# Substitutions in a minibinder directed at a polymer-forming cytoskeletal protein

The target was a polymer-forming cytoskeletal protein from Chloroflexota, possibly a single domain of it. The site was a stretch of strands and loops in its C-terminal half.

Target sequence: MVDVIDSPASDRIENVIGPTATFIGELKCDGGVRVDGVFQGTLETMGNIIIGETAKVAADIVGRNISISGAVKGNINAMGRLEILSTGIVWGDIEVASFLIDEGGVFSGRSEMPVEFEPLLLAGEKEPQRLTEGRDDEHEGEDVAIT

Starting minibinder, 63 residues: REPRVFYERFGDLEMRLTVNPDGRSVLEVNLSAPPGPEDARRIAAMAALQDAMVREYLAAARQ

The predicted pose of the binder on its target:
């Protein structure tokens, strides 16, 4: 089954856990989800997930693009991009197609990027194409040294 | 062929990025105390490196 629903209109927020709410359980849906309160359990959607600054989440999370400004503890699977914003804190294991942490964001745990998850995007990006050994706390340069 | 390993330890922050020859990568970040601004910067840089290494692999495979 192939659904091409990755447009801004189709990923509008369907479910909101507000800042004073506490949700414990499983939430499964197809659209976007925003969490600003306490969430415990399992959060699974085919859409995008936004974890707001006031959120405290202890859950396994599955979504397309996931944006985290609050606190999350658990396992995260992002079919697209996981972005930890400058106020975000994530503890746990993640598997993502693309991973970005804004300066200030905190991650502790294990981040695995499998190659087959990559949305194919680019060719010809040369500057970082040959990171060689030697980045093991030794130095910085145009060329990454060999370990 | 051996995995490429990037390792950094700075105070209560310890990080290891392992990039396998098949392109799969794993970043491990161990933080045993509340992070300061420098810890956050180092973590963000290592995550950016993980992403860049995957892009490098894909670019090389295109050739």
């Amino acid at each position: 089954m192939v659904d091409v629903i990755d447009s801004p209109a189709s990923d509008r927020i369907e479910n909101v856990i507000g800042p004073t709410a506490t949700f414990i359980g499983e939430l499964k849906c197809d659209g976007g989800v925003r969490v600003d309160g306490v969430f415990q359990g399992t959060l699974e959607t085919m859409g995008n997930i936004i974890i707001g600054e006031t959120a405290k989440v202890a859950a396994d999370i599955v979504g397309r693009n996931i944006s985290i400004s609050g606190a999350v503890k658990g396992n995260i699977n992002a079919m697209g991009r996981l972005e930890i914003l400058s106020t975000g804190i994530v503890w746990g294991d993640i598997e993502v197609a693309s991973f970005l942490i804004d300066e200030g964001g905190v991650f502790s745990g294990r981040s695995e990027m499998p190659v087959e998850f990559e949305p194919l995007l680019l060719a010809g990006e040369k500057e970082p194409q040959r990171l060689t050994e030697g980045r093991d706390d030794e130095h910085e340069g145009e060329d990454v040294a060999i370990t | 062929r051996e995995p490429r390993v990037f390792y950094e330890r700075f105070g209560d922050l310890e990080m290891r990025l392992t990039v396998n020859p098949d392109g799969r990568s794993v970043l491990e970040v161990n933080l045993s105390a509340p992070p300061g601004p420098e810890d956050a910067r180092r973590i963000a840089a290592m995550a950016a490196l993980q992403d860049a290494m995957v892009r490098e692999y894909l670019a090389a495979a295109r050739q």

All structures and changes in binding were computed from modelled interfaces, and none was measured. The binder's third strand paired with the target's backbone between Gly109 and Met113, while its helix lay against the target's Phe99, Ile101, Met113 and Val115. At each step, a script introduced substitutions into the best design so far, called the incumbent. Substituted positions always belong to the binder.

## 1. Positions 40, 44 and 51

The variant combining alanine 40 to leucine, alanine 44 to arginine and aspartate 51 to glutamate likely engaged the target more strongly. It became the incumbent.

All three substitutions lengthened helix side chains. Leu40 kept alanine's contact with the target's Gly104 and also reached Val106. Arg44 still lay against the target's Ile101, but now hydrogen-bonded to its backbone and extended to Asp102 and Glu103. Where Asp51 had only grazed the target, Glu51 hydrogen-bonded to Ser98 and the Phe99 backbone and rested on Met113. The pose shifted, and the binder's Arg41 lost its salt bridge to Glu103. Greater reach plausibly outweighed that loss, although no substitution could be credited alone.

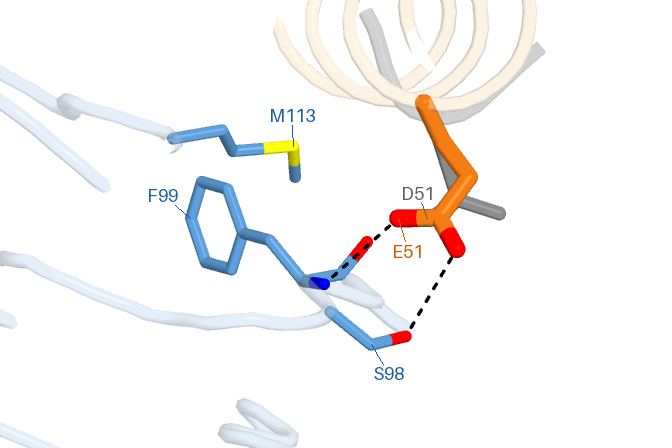
Aspartate 51 to glutamate beside Ser98, Phe99 and Met113, with the old side chain gray, the new one orange and target residues blue. Dashes in these pictures mark polar contacts in a single prediction; the discussion ignores those that don't recur across predictions.

## 2. Positions 23, 28 and 61

If tested, glycine 23 to tyrosine, glutamate 28 to histidine and alanine 61 to isoleucine should together fall far behind the incumbent. No reliable binding arrangement emerged.

Gly23 and Glu28, in the third strand, had only brushed the target, at Val115 and at Gly109 and Arg110 respectively. Ala61 in the helix had no persistent contact. Losing glycine's conformational freedom, or an acid near Arg110, might have mattered, but the effects were inseparable.

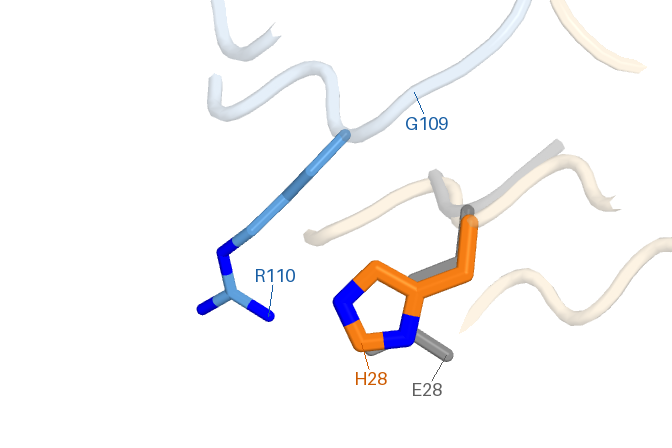
Glutamate 28 to histidine near the target's Gly109 and Arg110, overlaid on the earlier pose.

## 3. Position 29

With valine 29 to serine, predicted binding went down sharply, and the binder could not be placed with confidence.

Val29, in the third strand, had nestled against the target's Phe107 and Ser108 and hydrogen-bonded through its backbone to Ser108 and Gly109. Serine offers the same backbone groups, so the loss probably arose from exchanging a branched, nonpolar side chain that favors strands for a small polar one.

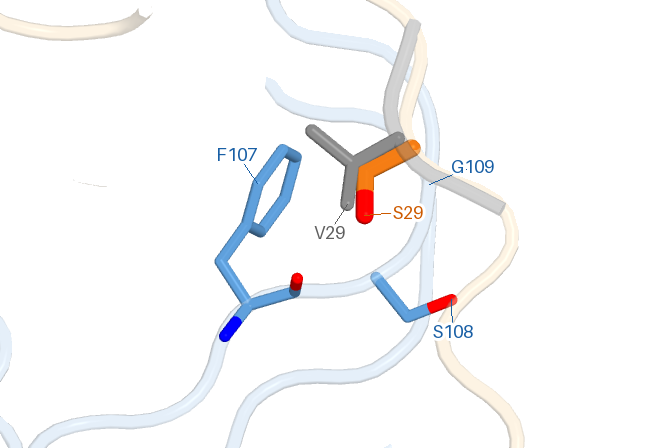
Valine 29 to serine with the target's Phe107, Ser108 and Gly109, overlaid on the earlier pose.

## 4. Positions 27, 31 and 51

The model suggested that leucine 27 to valine, leucine 31 to valine and glutamate 51 to tyrosine left affinity far lower than before. The geometry of the complex was uncertain.

In the third strand, Leu27 had paired with the backbone of the target's Ser111, and Leu31 had rested on Ser108. Shortening both may have loosened the packing, while a rigid tyrosine ring may have been unable to reproduce the hydrogen bonds from Glu51 to Ser98 and Phe99.

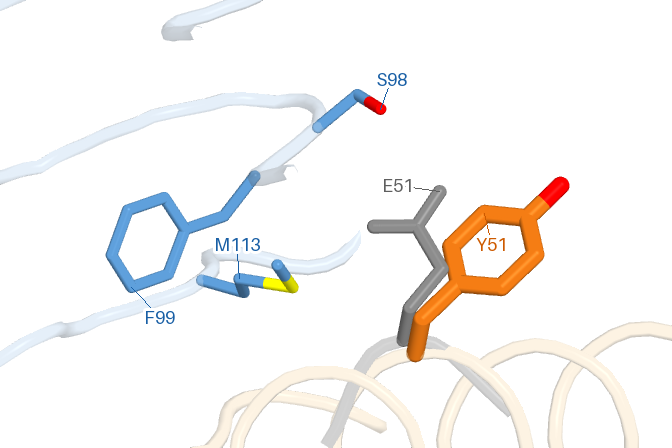
Glutamate 51 to tyrosine with the target's Ser98, Phe99 and Met113, overlaid on the earlier pose.

## 5. Positions 10, 30 and 54

Phenylalanine 10 to histidine, asparagine 30 to threonine and valine 54 to histidine were modelled together and appeared to enhance binding greatly. All three were carried forward.

The pose shifted, yet these positions kept much the same contacts. Residue 10, in the first strand, stayed off the interface, and Thr30 skimmed the target's Ser108 as asparagine had. In the helix, His54 took over valine's contact with the target's Met113. Threonine's preference for strands or the broader face of histidine might have helped, but the contacts did not explain the gain.

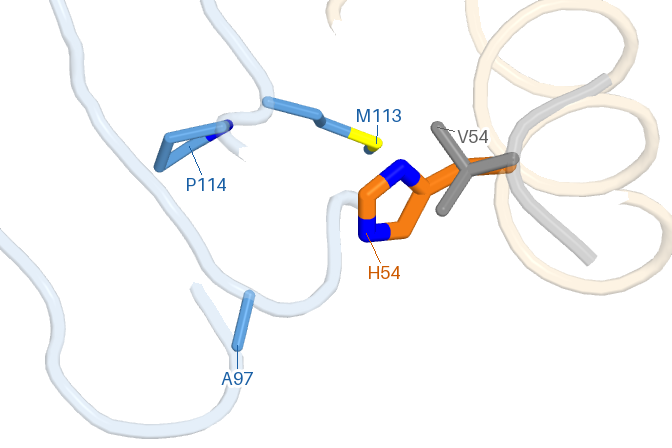
Valine 54 to histidine beside the target's Ala97, Met113 and Pro114.

## 6. Position 27

When leucine 27 to alanine was introduced into the incumbent, predicted binding declined steeply, leaving no dependable pose.

The contact made by Leu27 had been a backbone hydrogen bond with the target's Ser111, which alanine could in principle also form. The leucine side chain may therefore have acted indirectly, supporting the strand in a shape suited to pairing.

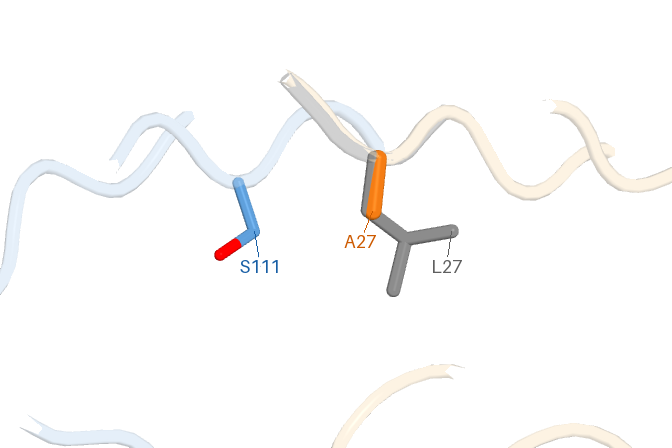
Leucine 27 to alanine beside the target's Ser111, overlaid on the earlier pose.

## 7. Position 22

The aspartate 22 to lysine variant's engagement with the target likely faded considerably.

Both residues made only glancing contact with the target's Val115 from the loop before the third strand, so the contacts offered no explanation. Aspartate often stabilizes tight turns, and a long, positively charged replacement may have disturbed this one.

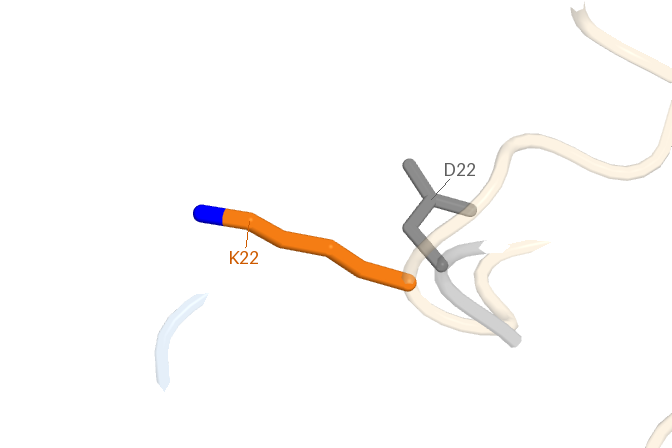
Aspartate 22 to lysine, with no target residue close enough to be drawn.

## 8. Position 26

In a test, valine 26 to arginine would be expected to trail the incumbent by a wide margin. The model settled on no convincing complex.

Val26 had sat against the target's Arg110 and Glu112. Arginine could conceivably have paired with the glutamate, but it also brought a like charge toward Arg110. A compact, nonpolar residue probably fitted better against the stems of these long side chains.

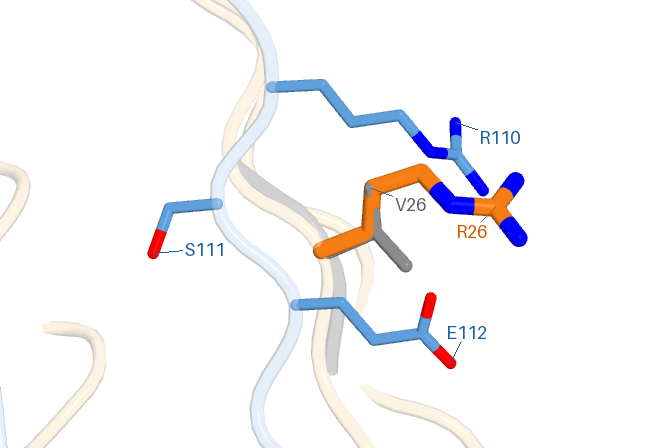
Valine 26 to arginine with the target's Arg110, Ser111 and Glu112, overlaid on the earlier pose.

## 9. Positions 24, 26 and 51

Under arginine 24 to asparagine, valine 26 to glutamate and glutamate 51 to leucine, computed binding went down markedly. The pose also moved.

Asn24 hydrogen-bonded to the backbone of the target's Val115. It removed arginine's like charge near Arg110, but also its salt bridge with Glu112. Glu26 still touched Arg110 while placing a negative charge near Glu112. Leu51 retained Met113 but could not hydrogen-bond to Ser98 or Phe99. Elsewhere, the binder's His54 gained a hydrogen bond to the Phe117 backbone, and its Arg44 lost contact with Glu103. The forfeited polar interactions and new repulsion plausibly dominated.

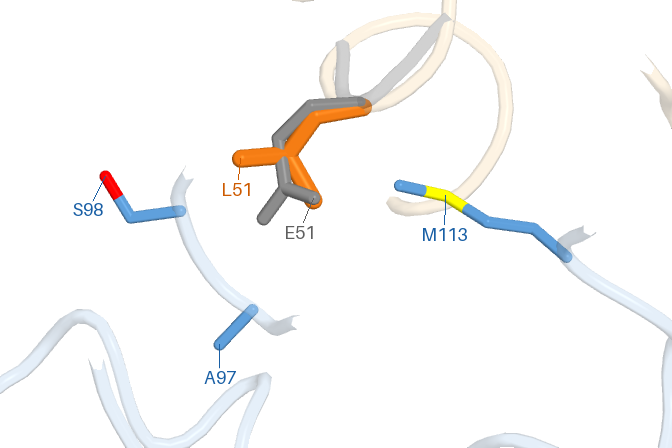
Glutamate 51 to leucine with the target's Ala97, Ser98 and Met113, the old binder overlaid on the new pose.

## 10. Positions 25, 27 and 51

The model indicated that serine 25 to asparagine, leucine 27 to asparagine and glutamate 51 to aspartate left affinity lower than before.

Despite a shift in pose, Asn25 and Asn27 preserved the backbone pairing with the target's Met113 and Ser111, and Asn25 added packing against Met113. Asp51 kept the hydrogen bonds to Ser98 and Phe99 and the contact with Met113, but no longer leaned on Ser98. With so much retained, the decline may have reflected the shorter acid or asparagine's weak preference for strands.

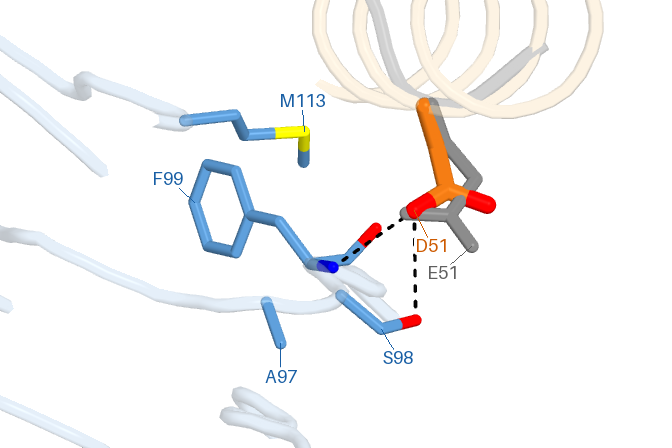
Glutamate 51 to aspartate with the target's Ser98, Phe99 and Met113, the old binder overlaid on the new pose.

## 11. Position 28

Glutamate 28 to tyrosine was modelled next and appeared to impair binding severely, with no trustworthy placement on the target.

Although marginal earlier, Glu28 formed a salt bridge with the target's Arg110 in this incumbent. Tyrosine can stack against arginine but lacks the complementary charge, which probably contributed to the loss.

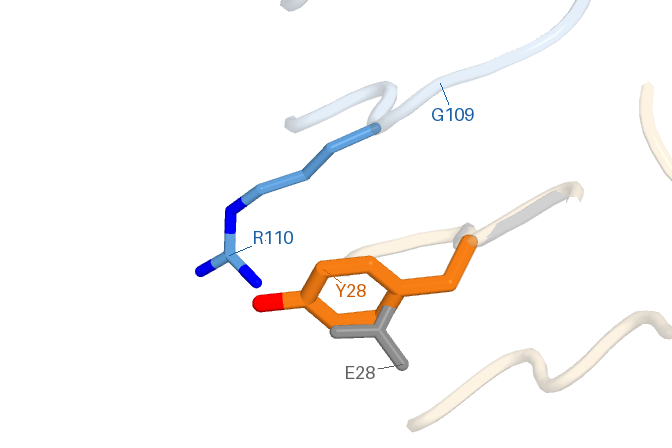
Glutamate 28 to tyrosine near the target's Gly109 and Arg110, overlaid on the earlier pose.

## 12. Positions 27, 28 and 47

When leucine 27 to tyrosine, glutamate 28 to aspartate and alanine 47 to glutamine entered the incumbent, predicted binding dropped heavily. The pose was poorly determined.

Ala47 in the helix had fitted against the target's Phe99 and Ile101, a nonpolar patch that might not accommodate a longer, polar glutamine. Tyrosine could have crowded the strand pairing at Ser111, and aspartate, though still acidic, might have fallen short of Arg110. None of these effects was isolated.

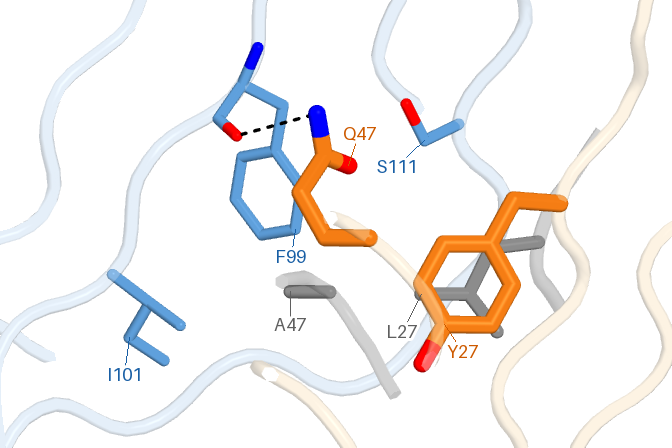
Alanine 47 to glutamine and leucine 27 to tyrosine with the target's Phe99, Ile101 and Ser111.

## 13. Positions 26, 50 and 54

The variant with valine 26 to threonine, glutamine 50 to glutamate and histidine 54 to leucine likely engaged the target far more weakly. Its position could not be established.

Gln50 in the helix had hydrogen-bonded to both the side chain and backbone of the target's Ser111 and, like His54, had touched Met113. Glutamate lacks the amide hydrogens needed to donate such bonds, making it a plausible cause. However, threonine also added polarity at the contact with Arg110 and Glu112, and leucine removed the ring beside Met113.

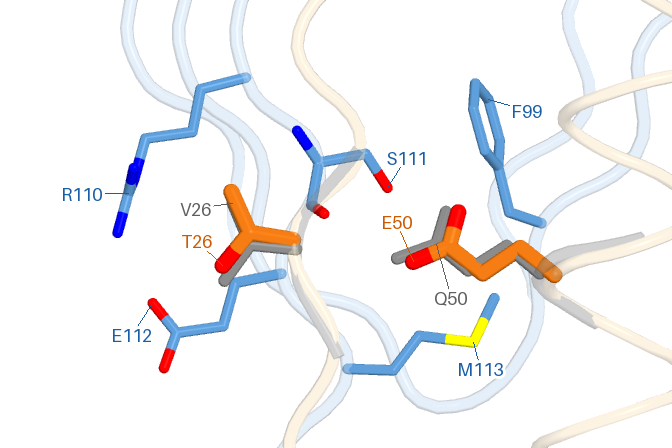
Glutamine 50 to glutamate and valine 26 to threonine with the target's Arg110, Ser111, Glu112 and Met113, overlaid on the earlier pose.

## 14. Position 29

If assayed, valine 29 to leucine should come out far behind the incumbent. The prediction yielded no credible docking.

Leucine preserved the nonpolar character of Val29, which had lain against the target's Phe107 and Ser108, but is larger and branches farther from the backbone. Together with the serine result, this suggested that the position depended on size and shape as well as hydrophobicity.

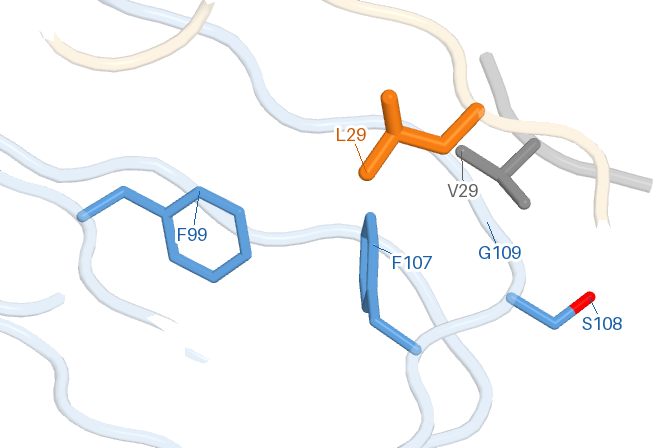
Valine 29 to leucine with the target's Phe99, Phe107, Ser108 and Gly109.

## 15. Positions 26, 40 and 51

With valine 26 to tyrosine, leucine 40 to phenylalanine and glutamate 51 to lysine, modelled binding went down a long way, and no pose was well supported.

Aromatic rings replaced the smaller side chains that had met the target's Arg110 and Glu112 from position 26, and Gly104 and Val106 from position 40. Lysine, meanwhile, could not accept hydrogen bonds as Glu51 had at Ser98 and Phe99. Crowding, lost polar contacts or both could have been responsible.

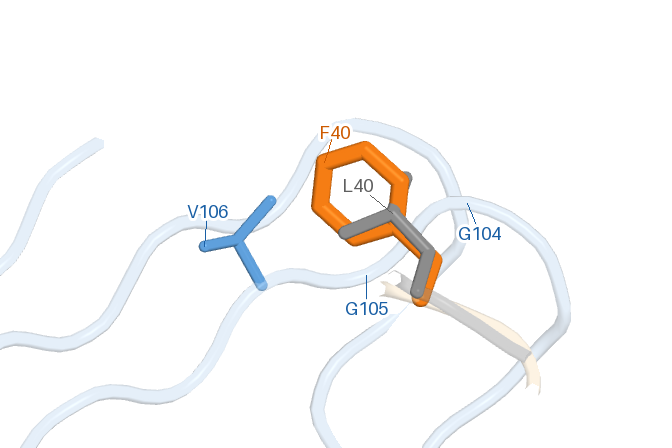
Leucine 40 to phenylalanine with the target's Gly104, Gly105 and Val106, overlaid on the earlier pose.

## 16. Position 53

The model suggested that methionine 53 to leucine left affinity higher than before, and this variant became the incumbent.

Neither residue touched the target consistently, so the contacts did not account for the gain. Leucine suits helices and is less flexible than methionine, and it may have steadied the helix that presented Gln50, Glu51 and His54.

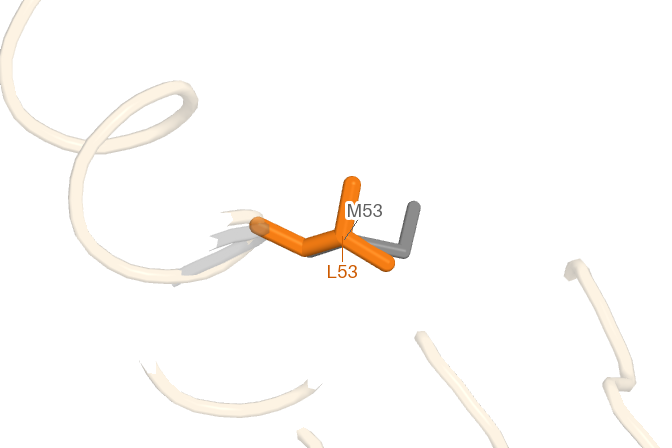
Methionine 53 to leucine, with no target residue near enough to be drawn.

## 17. Positions 24, 29 and 40

Arginine 24 to valine, valine 29 to threonine and leucine 40 to serine, modelled together, appeared to impair binding.

Val24 still touched the target's Glu112 but gave up the salt bridge. Thr29, similar in shape to valine, kept the backbone bonds and hydrogen-bonded to the backbones of Phe107 and Gly109, while losing the packing on Phe107 and Ser108. Ser40 bonded to the Gly104 and Gly105 backbones but no longer reached Val106. The binder's Glu28 and Pro35 gained packing on Arg110 and Val106, respectively. These additions apparently did not compensate for the losses.

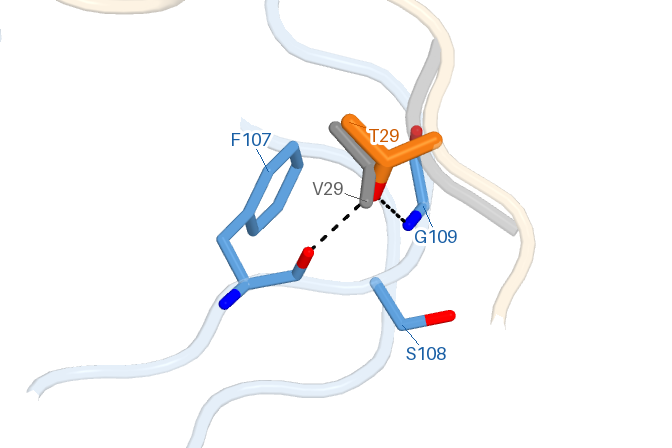
Valine 29 to threonine with the target's Phe107, Ser108 and Gly109, the old binder overlaid on the new pose.

## The resulting design and what the predictions favored

The best design came from step 16 and carried His10, Thr30, Leu40, Arg44, Glu51, Leu53 and His54. It was predicted to bind far better than the starting design, through a confidently modelled interface.

Final sequence: REPRVFYERHGDLEMRLTVNPDGRSVLEVTLSAPPGPEDLRRIRAMAALQEALHREYLAAARQ

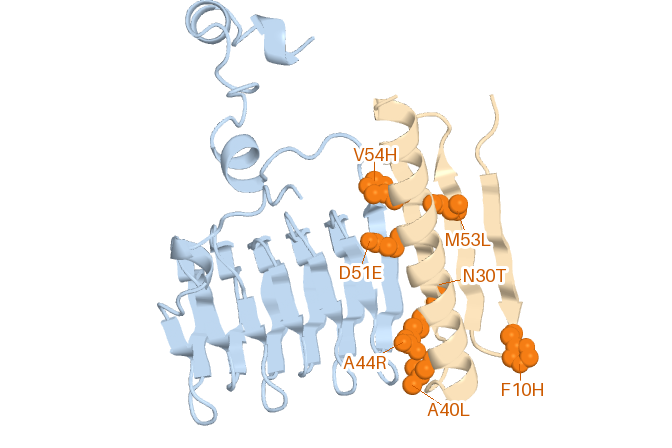
The final complex, with the target pale blue, the binder pale orange and side chains differing from the start as orange spheres.

The predictions favored a binder strand that paired with the target's Met113, Ser111 and Gly109 through positions 25, 27 and 29. Compact valines suited position 26, against Arg110 and Glu112, and position 29, against Phe107, with leucine preferred at 27. An acid at 28 and arginine at 24 complemented the target's Arg110 and Glu112, respectively.

On the binder's helix, the favored pattern rested mostly on combined substitutions and was less certain residue by residue. It comprised leucine at 40 reaching the target's Val106, arginine at 44 along Ile101 to Glu103, and a small residue at 47 against Phe99. Glutamine at 50 bonded to Ser111 and glutamate at 51 to Ser98 and Phe99, while His54 covered Met113 and the unvaried Tyr57 met Val115.

The predictions argued against resizing binder residue 29, truncating 27, placing a positive charge at 22 or 26, or removing the acid at 28. Extra hydrogen bonds were not enough where packing and a salt bridge were lost, and positions with little or no target contact, such as 22 and 53, still influenced predicted binding.